# Editing a nanobody against a MoaD/ThiS family protein

Target, a MoaD/ThiS family protein from Eubacteriales: MMIMVKVPASLSHLTGGKKTIACAGGNIAACLDSLETQFPGIKEKLCDEKGEAFGFINVFVNGENVRYLQGMDTPLREGDEVTIIPAIAGG

Starting nanobody (VHH): QVQLVESGGGLVQAGGSLRLSCVVSGSISSDYVVGWYRQAPGKQRELVAAIESDGDTFYVDSVKGRFTISKDNAKKTVYLQMNSLKPEDTADYFCNLGSFDDRGPDVWGQGTQVTVSS

Backbone model:
């Protein structure tokens, strides 16, 4: 299973300059673990110690924010695009 | 310090168009993300579109194909061209700066109101 993950330019120094990374995983949490395996240290920029995304990090699946889905348990399918955007959290 | 000022909102009929402007002043990092957000009454502020310093763009599904984000580096301005507007697009629209390396405080401007009538 292949999931394409877009990382923001501000994290590209951790991915060797790559902005789009092919990852595995049946849900968001597993996809971020796949990303961490390829680029150690990147998950610390995205998630707290409990595995939840920081409030200023937005995670989208095919353009829909996972906070309106199942969060880190949001299921992924072959060919899904995950986009990570640092943005100021609402309220 | 960085400041962002929104303009270009107004009242428009469904199917119409508006172009929002976000003027950025102050010092910013080379690896920035400028986002356009919207907030309807009683709802949370949500990201609508974003543009990175390298020109890469992102859109939420509900506006893809209708909204276009762009920037003019010389004018330090980020635009949101909104076409085929729907009543569901009615909200206060805000721009803001996102960056892992930006050390300035998170600051929201006053926003610019977009009202789409049916």
């Amino acid at each position: 299973m292949m999931i394409m993950v877009k990382v923001p330019a501000s994290l590209s120094h951790l991915t060797g300059g790559k902005k789009t990374i092919a990852c595995a995983g049946g849900n968001i949490a597993a996809c971020l673990d796949s990303l961490e395996t390829q680029f150690p240290g990147i998950k610390e920029k995205l998630c707290d110690e409990k595995g939840e995304a920081f409030g200023f990090i937005n995670v989208f699946v095919n353009g829909e924010n996972v906070r309106y889905l199942q969060g880190m348990d949001t299921p992924l399918r072959e060919g899904d695009e995950v986009t990570i955007i640092p943005a100021i959290a609402g309220g | 310090q960085v400041q962002l000022v929104e303009s270009g909102g107004g009242l428009v009929q469904a199917g119409g168009s508006l172009r929002l402007s976000c003027v950025v002043s102050g010092s910013i990092s080379s690896d920035y993300v400028v986002g356009w957000y919207r907030q309807a009454p009683g709802k949370q502020r949500e990201l609508v579109a974003a543009i990175e310093s390298d020109g890469d763009t992102f859109y939420v599904d509900s506006v893809k194909g209708r909204f276009t984000i762009s920037k003019d580096n010389a004018k330090k301005t980020v635009y949101l061209q909104m076409n085929s507007l729907k009543p569901e697009d009615t909200a206060d629209y805000f721009c803001n700066l996102g960056s892992f390396d930006d050390r300035g405080p998170d600051v929201w401007g006053q926003g610019t109101q977009v009202t789409v009538s049916s």

Every structure and every effect on binding described here was predicted by computation, and none was measured. Residues are numbered sequentially along each chain, without an antibody numbering scheme.

## The site

The nanobody began on a largely hydrophobic surface. Its L47, F58 and V60 covered a patch formed by target F60, T83 and I85, and its D61 made a backbone hydrogen bond with target G63. Binder V33, Y37, N96 and W108 lined the stretch from target P86 to I88. In CDR2, E52, D54 and D56 formed salt bridges with target K19, while F100 in CDR3 sat among target L11, K45, L46, F56, I57 and P86.

Each mutant was built on the working design, the best one so far, and compared with it.

## V33→N + D54→G + D101→F

V33→N + D54→G + D101→F gave a large predicted loss and was dropped. The mutant could not be placed reliably on the target. In CDR1, V33 had rested on target P86, a nonpolar partner less suited to asparagine, and glycine could not replace the salt bridge from D54 to target K19. D101 in CDR3 had lacked a regular partner. No single cause could be isolated.

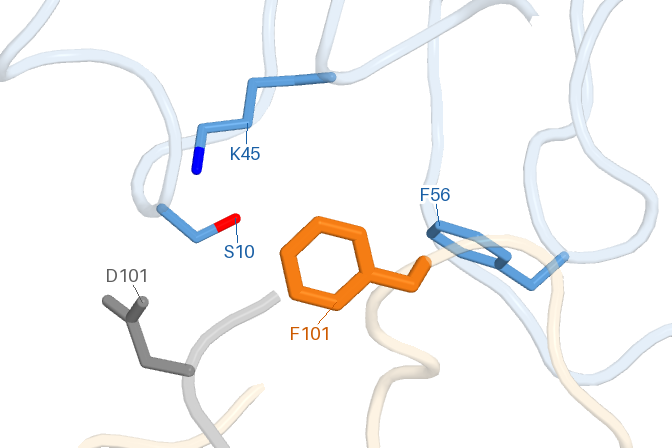
Binder D101→F overlaid on the earlier pose near target S10, K45 and F56, with the old side chain gray, the new one orange and target residues blue. Dashes in these pictures mark polar contacts in a single prediction; the text counts only contacts that most of the models share.

## Y59→Q + D101→Y

Y59→Q + D101→Y was predicted to bind more tightly and became the working design. Unlike the aspartate, Y101 reached target S10 and H13 and hydrogen-bonded to the histidine. Binder R103 also met target F56, while Q59 in CDR2 gave up only a glancing contact with target G63. The tyrosine's reach was the likelier explanation, although the edits were not separated.

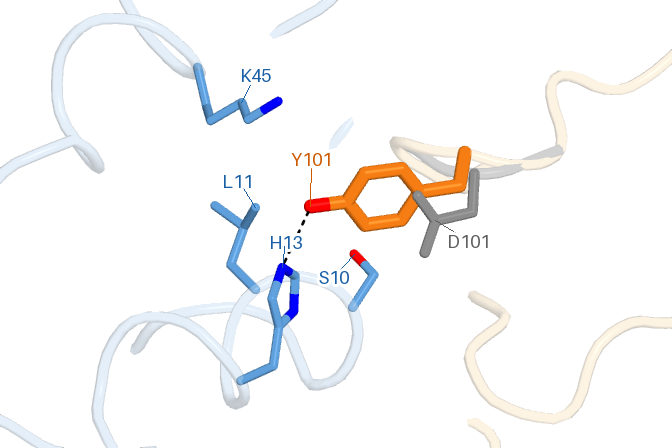
Binder D101→Y with target S10, L11, H13 and K45.

## V33→L + S99→F + F100→M + Y101→R

V33→L + S99→F + F100→M + Y101→R was expected to reduce affinity and was set aside. M100 touched target S10, L11 and P86 but lost the ring's contacts with target P8, K45, L46, F56 and I57. R101 merely grazed target H13, and F99 found no partner. L33 added target I85, apparently too little to offset the thinner CDR3 packing.

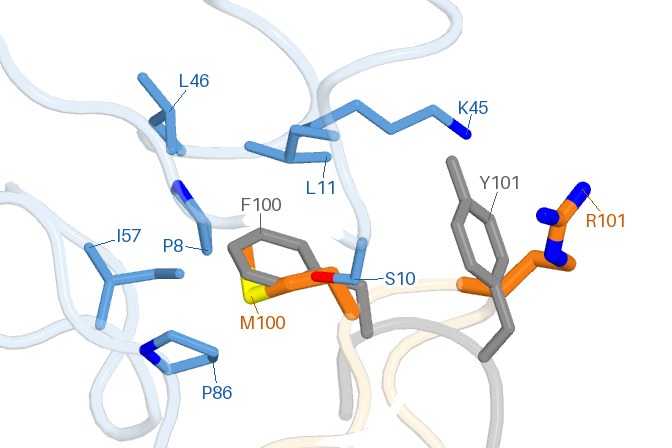
Binder F100→M + Y101→R with target residues including S10, L11, I57 and P86.

## F100→P

F100→P alone produced a predicted gain and was carried forward. The pose shifted, and proline retained only target F56 and P86. Its neighbor Y101 gained target L11 and K45, including a hydrogen bond to the K45 backbone, while binder R103 left target F56. Proline is compact and restricts the backbone, so it may have shaped the loop and let the tyrosine take over part of the vacated surface.

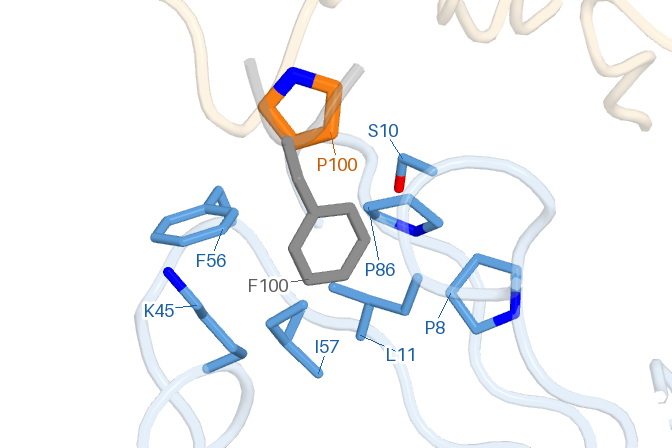
Binder F100→P with target residues including L11, K45, F56 and P86.

## R103→E

R103→E was predicted to be harmless, but offered no advantage and was not kept. Neither side chain held a lasting contact with the target, which probably explained why reversing this CDR3 charge mattered so little.

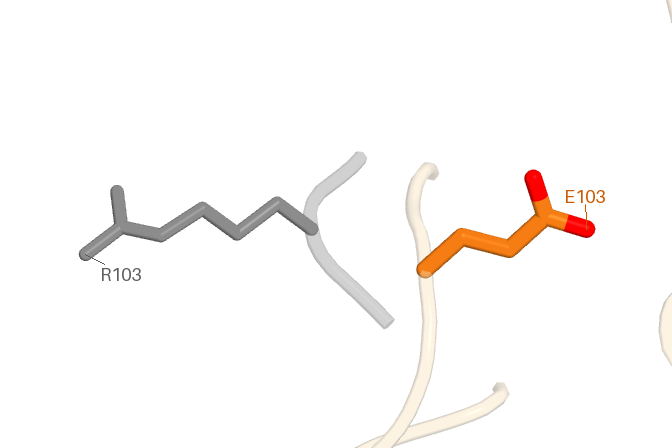
Binder R103→E, with the old binder overlaid on the new pose and no target residue near enough to draw.

## V34→I

V34→I left predicted binding essentially unchanged, and the working design kept valine. Neither residue engaged the target from this CDR1 position, and the exchange preserved a branched, hydrophobic side chain.

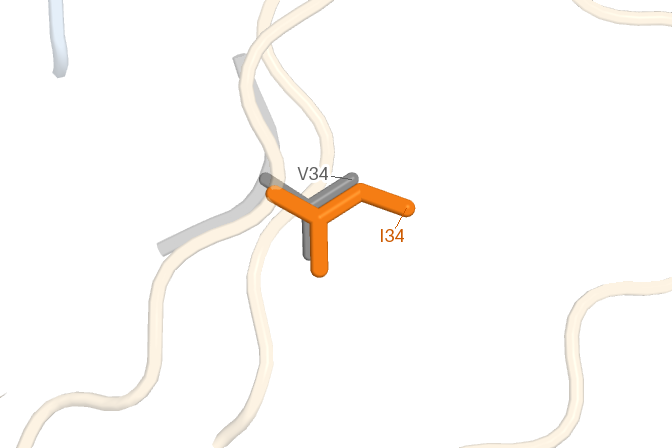
Binder V34→I, with no target residue close enough to show.

## N96→D

N96→D was predicted to be harmful and was discarded. Both residues, at the base of CDR3, only brushed target I88. Farther along the loop, Y101 lost target L11 and its bond to the target K45 backbone, P100 traded target F56 for S10, and R103 regained target F56. A charge beside a hydrophobic side chain may have been costly to shield from water and may have unsettled the loop.

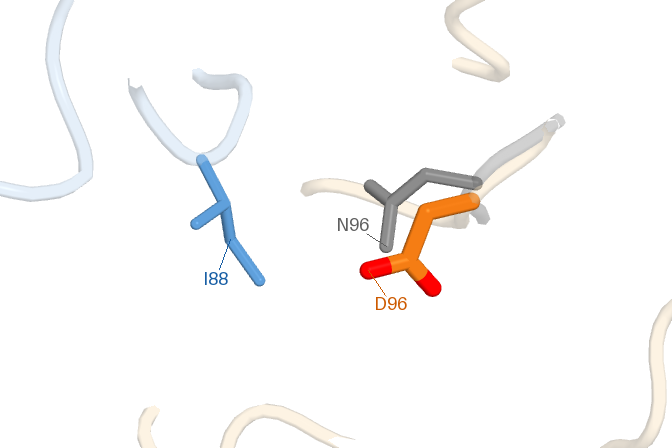
Binder N96→D beside target I88.

## V33→A + D54→E + F58→Y

A large predicted loss followed V33→A + D54→E + F58→Y, so none was retained. No dependable pose emerged, leaving only the old contacts as clues. Alanine offered less surface to target P86, and glutamate lengthened a side chain already fitted against target A9 and K19. Tyrosine added a hydroxyl to a ring lying on target F60, G63, T83 and I85. Any of these modest changes could have spoiled a close fit.

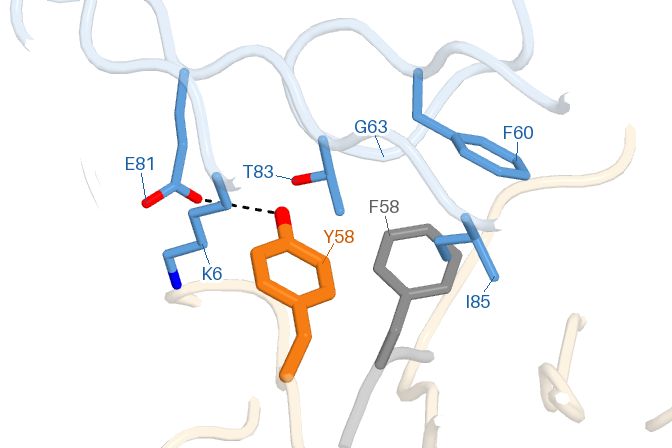
Binder F58→Y with target K6, F60, G63, E81, T83 and I85.

## Q59→Y + P100→F + Y101→D + D106→S

Q59→Y + P100→F + Y101→D + D106→S was predicted to bind more weakly and was not adopted. It amounted to the starting sequence with S106, which lay against target I88 as the aspartate had. The pose shifted and F100 recovered much of its hydrophobic pocket, but D101 lost all the tyrosine's contacts. This supported the idea that P100 and Y101 suited the site better than the original pair.

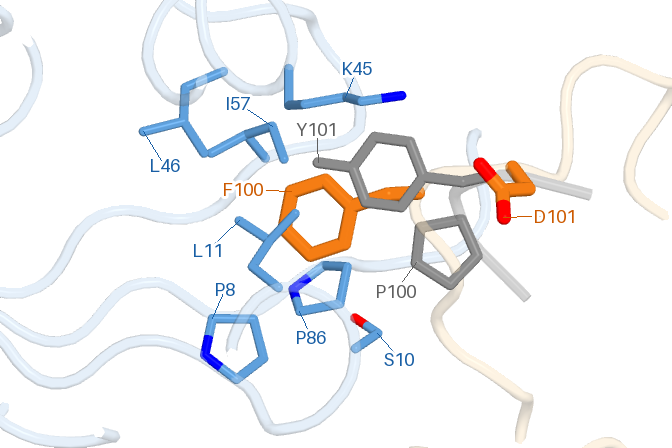
Binder P100→F + Y101→D with target residues including L11, K45, I57 and P86.

## Y101→F

Y101→F was predicted to be tolerated, with no clear gain, so tyrosine stayed. Phenylalanine lost the hydrogen bond to the target K45 backbone, kept the packing against target S10, L11, K45 and F56, and added target I57 and P86. Either the hydroxyl contributed little or the extra packing compensated for it.

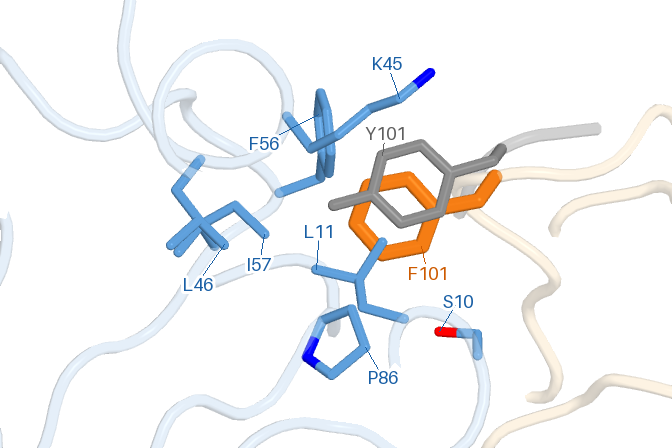
Binder Y101→F with target residues including S10, L11, K45 and F56.

## I28→V + P100→L + P105→L + D106→S

The combination I28→V + P100→L + P105→L + D106→S was predicted to be damaging and went no further. V28 and L105 stayed off the target, and S106 still met target I88. L100 added target L11, while Y101 left target K45 and F56 and formed hydrogen bonds with target S10 and H13. Leucine may have competed with the tyrosine for space, or removing the prolines may have loosened CDR3.

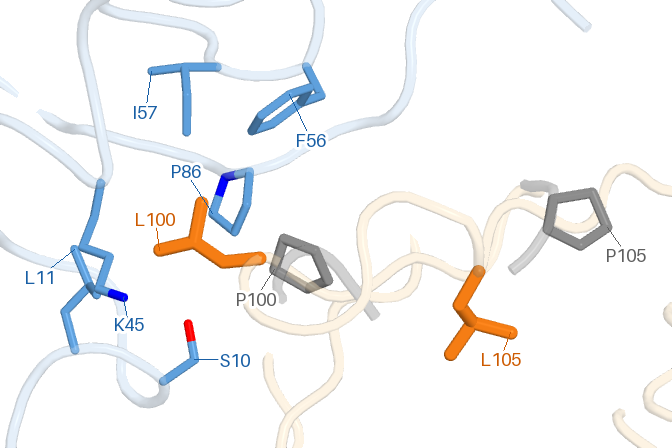
Binder P100→L + P105→L with target residues including L11, F56 and P86.

## E52→D + D54→E + P100→L + D106→S

E52→D + D54→E + P100→L + D106→S was expected to reduce affinity sharply, and the working design stood. The mutant had no trustworthy pose. E52 had bonded to the target A9 backbone, and D54 had paired with target K19. Both CDR3 edits had allowed a pose in the previous mutant, so suspicion fell on CDR2, where side-chain length seemed to matter even with charge preserved.

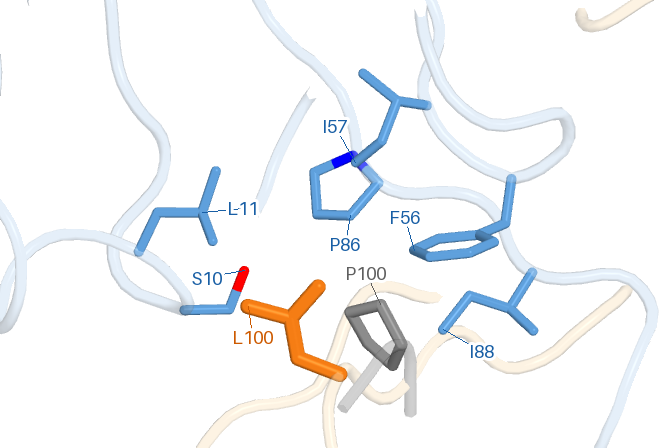
Binder P100→L with target S10, L11, F56, I57, P86 and I88.

## S29→P + G98→T + R103→E

S29→P + G98→T + R103→E was predicted to be advantageous, and all three entered the working design. T98 in CDR3 lightly touched target P86 and A87, which glycine had not, while P29 in CDR1 and E103 had no consistent partners. Framework Q44 and R45 reached target G91, the latter through a backbone hydrogen bond, and Y101 added target P86. R103→E had been neutral alone, so loop stiffening by proline or threonine was a plausible contributor.

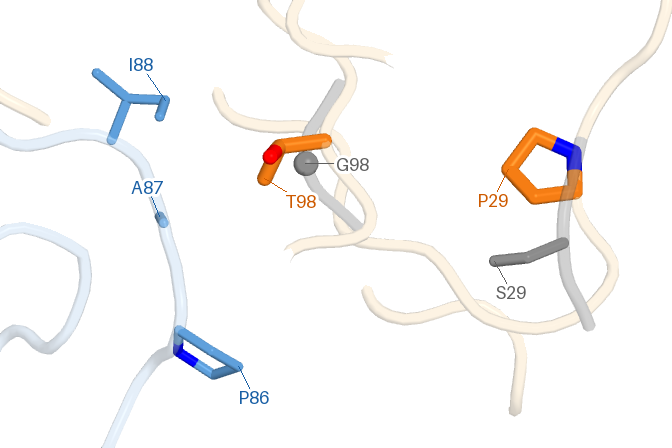
Binder G98→T + S29→P with target P86, A87 and I88.

## E52→Y + D56→R

E52→Y + D56→R was predicted to be severely damaging and was rejected. No reliable complex was obtained. E52 had held the target A9 backbone and paired with target K19, while D56 had bridged to target K6 and K19. A bulky ring and a positive charge in place of those acids probably made CDR2 a poor match for the lysines.

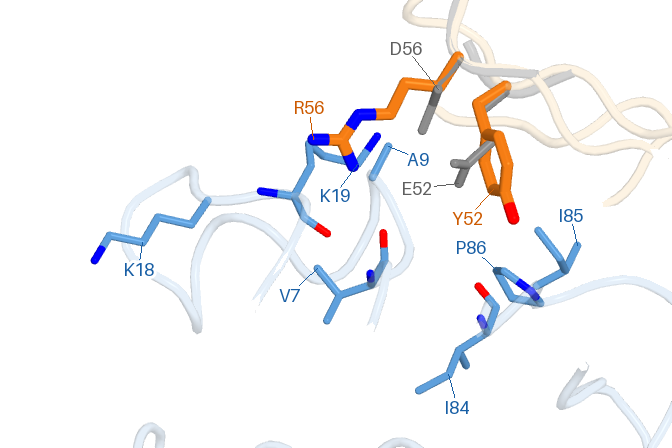
Binder E52→Y + D56→R overlaid on the earlier pose, with target residues including A9, K19 and I85.

## Q59→L + L97→P + P105→Y + D106→S

Q59→L + L97→P + P105→Y + D106→S was expected to enhance affinity and became the working design. L59 and Y105 had no persistent contacts, and P97 and S106 only skimmed target I88, which D106 had met more fully. Elsewhere, binder L47, E52 and N96 gained target A87, I85 and I88, respectively. Binder R45 lost its bond to target G91, P100 left target F56, and Y101 left target L11. These mixed changes did not clearly explain the result.

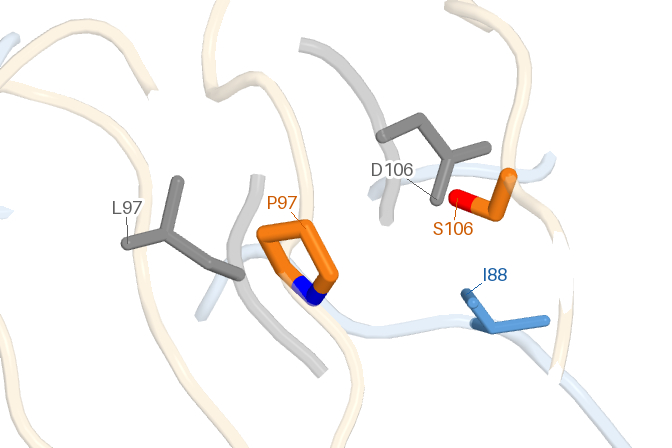
Binder D106→S + L97→P beside target I88.

## V33→G + T57→K + S99→T + E103→Q

V33→G + T57→K + S99→T + E103→Q brought a large predicted loss and was abandoned. Glycine removed the packing against target I85 and P86, and K57 lacked the backbone hydrogen bond that T57 had made to target K6. E103 had by then settled against target G55 and F56, bonding to the G55 backbone, and Q103 kept none of this. T99 remained marginal. New contacts elsewhere, with target S10, A87 and I88, apparently could not compensate.

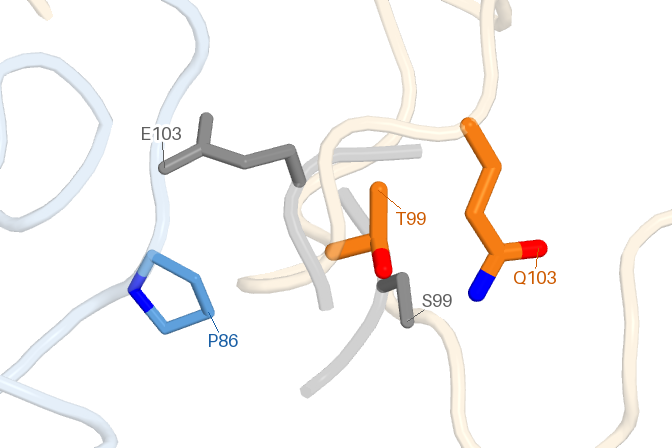
Binder E103→Q + S99→T near target P86, with the old binder overlaid on the new pose.

## The final design

The best design overall: QVQLVESGGGLVQAGGSLRLSCVVSGSIPSDYVVGWYRQAPGKQRELVAAIESDGDTFLVDSVKGRFTISKDNAKKTVYLQMNSLKPEDTADYFCNPTSPYDEGYSVWGQGTQVTVSS

It carried S29→P + Y59→L + L97→P + G98→T + F100→P + D101→Y + R103→E + P105→Y + D106→S. It was predicted to bind far more tightly than the starting nanobody, and its interface was modelled with confidence.

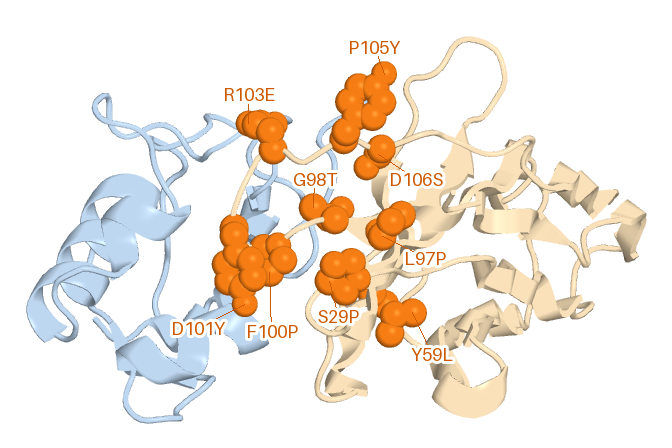
The whole final complex, with the target pale blue, the binder pale orange and side chains that differ from the start as orange spheres.

## What this target wants from a binder

The predictions favor an acidic CDR2, with E52, D54 and D56 facing target K19 and D56 also reaching target K6. Beside it they favor nonpolar cover: V33 on target I85 and P86, and L47, F58 and V60 around target F60. Binder Y37, N96 and W108 surrounded target I88, while backbone hydrogen bonds from T57 and D61 held target K6 and G63.

In CDR3, the predictions favor proline at 100 followed by an aromatic residue, with tyrosine and phenylalanine about equal where compared. Proline did better than phenylalanine at 100 despite touching less of the target. In the final model, T98 met target F56, P86 and A87, and E103 met target G55 and F56, although neither was shown to help alone.

The predictions argue against aspartate at binder position 96. They also discourage removing, resizing or reversing the CDR2 acids, replacing V33, and putting leucine or methionine at 100. Every mutant with one of these changes gave a predicted loss, but apart from N96→D they always came with other edits, so their individual costs remain inferences.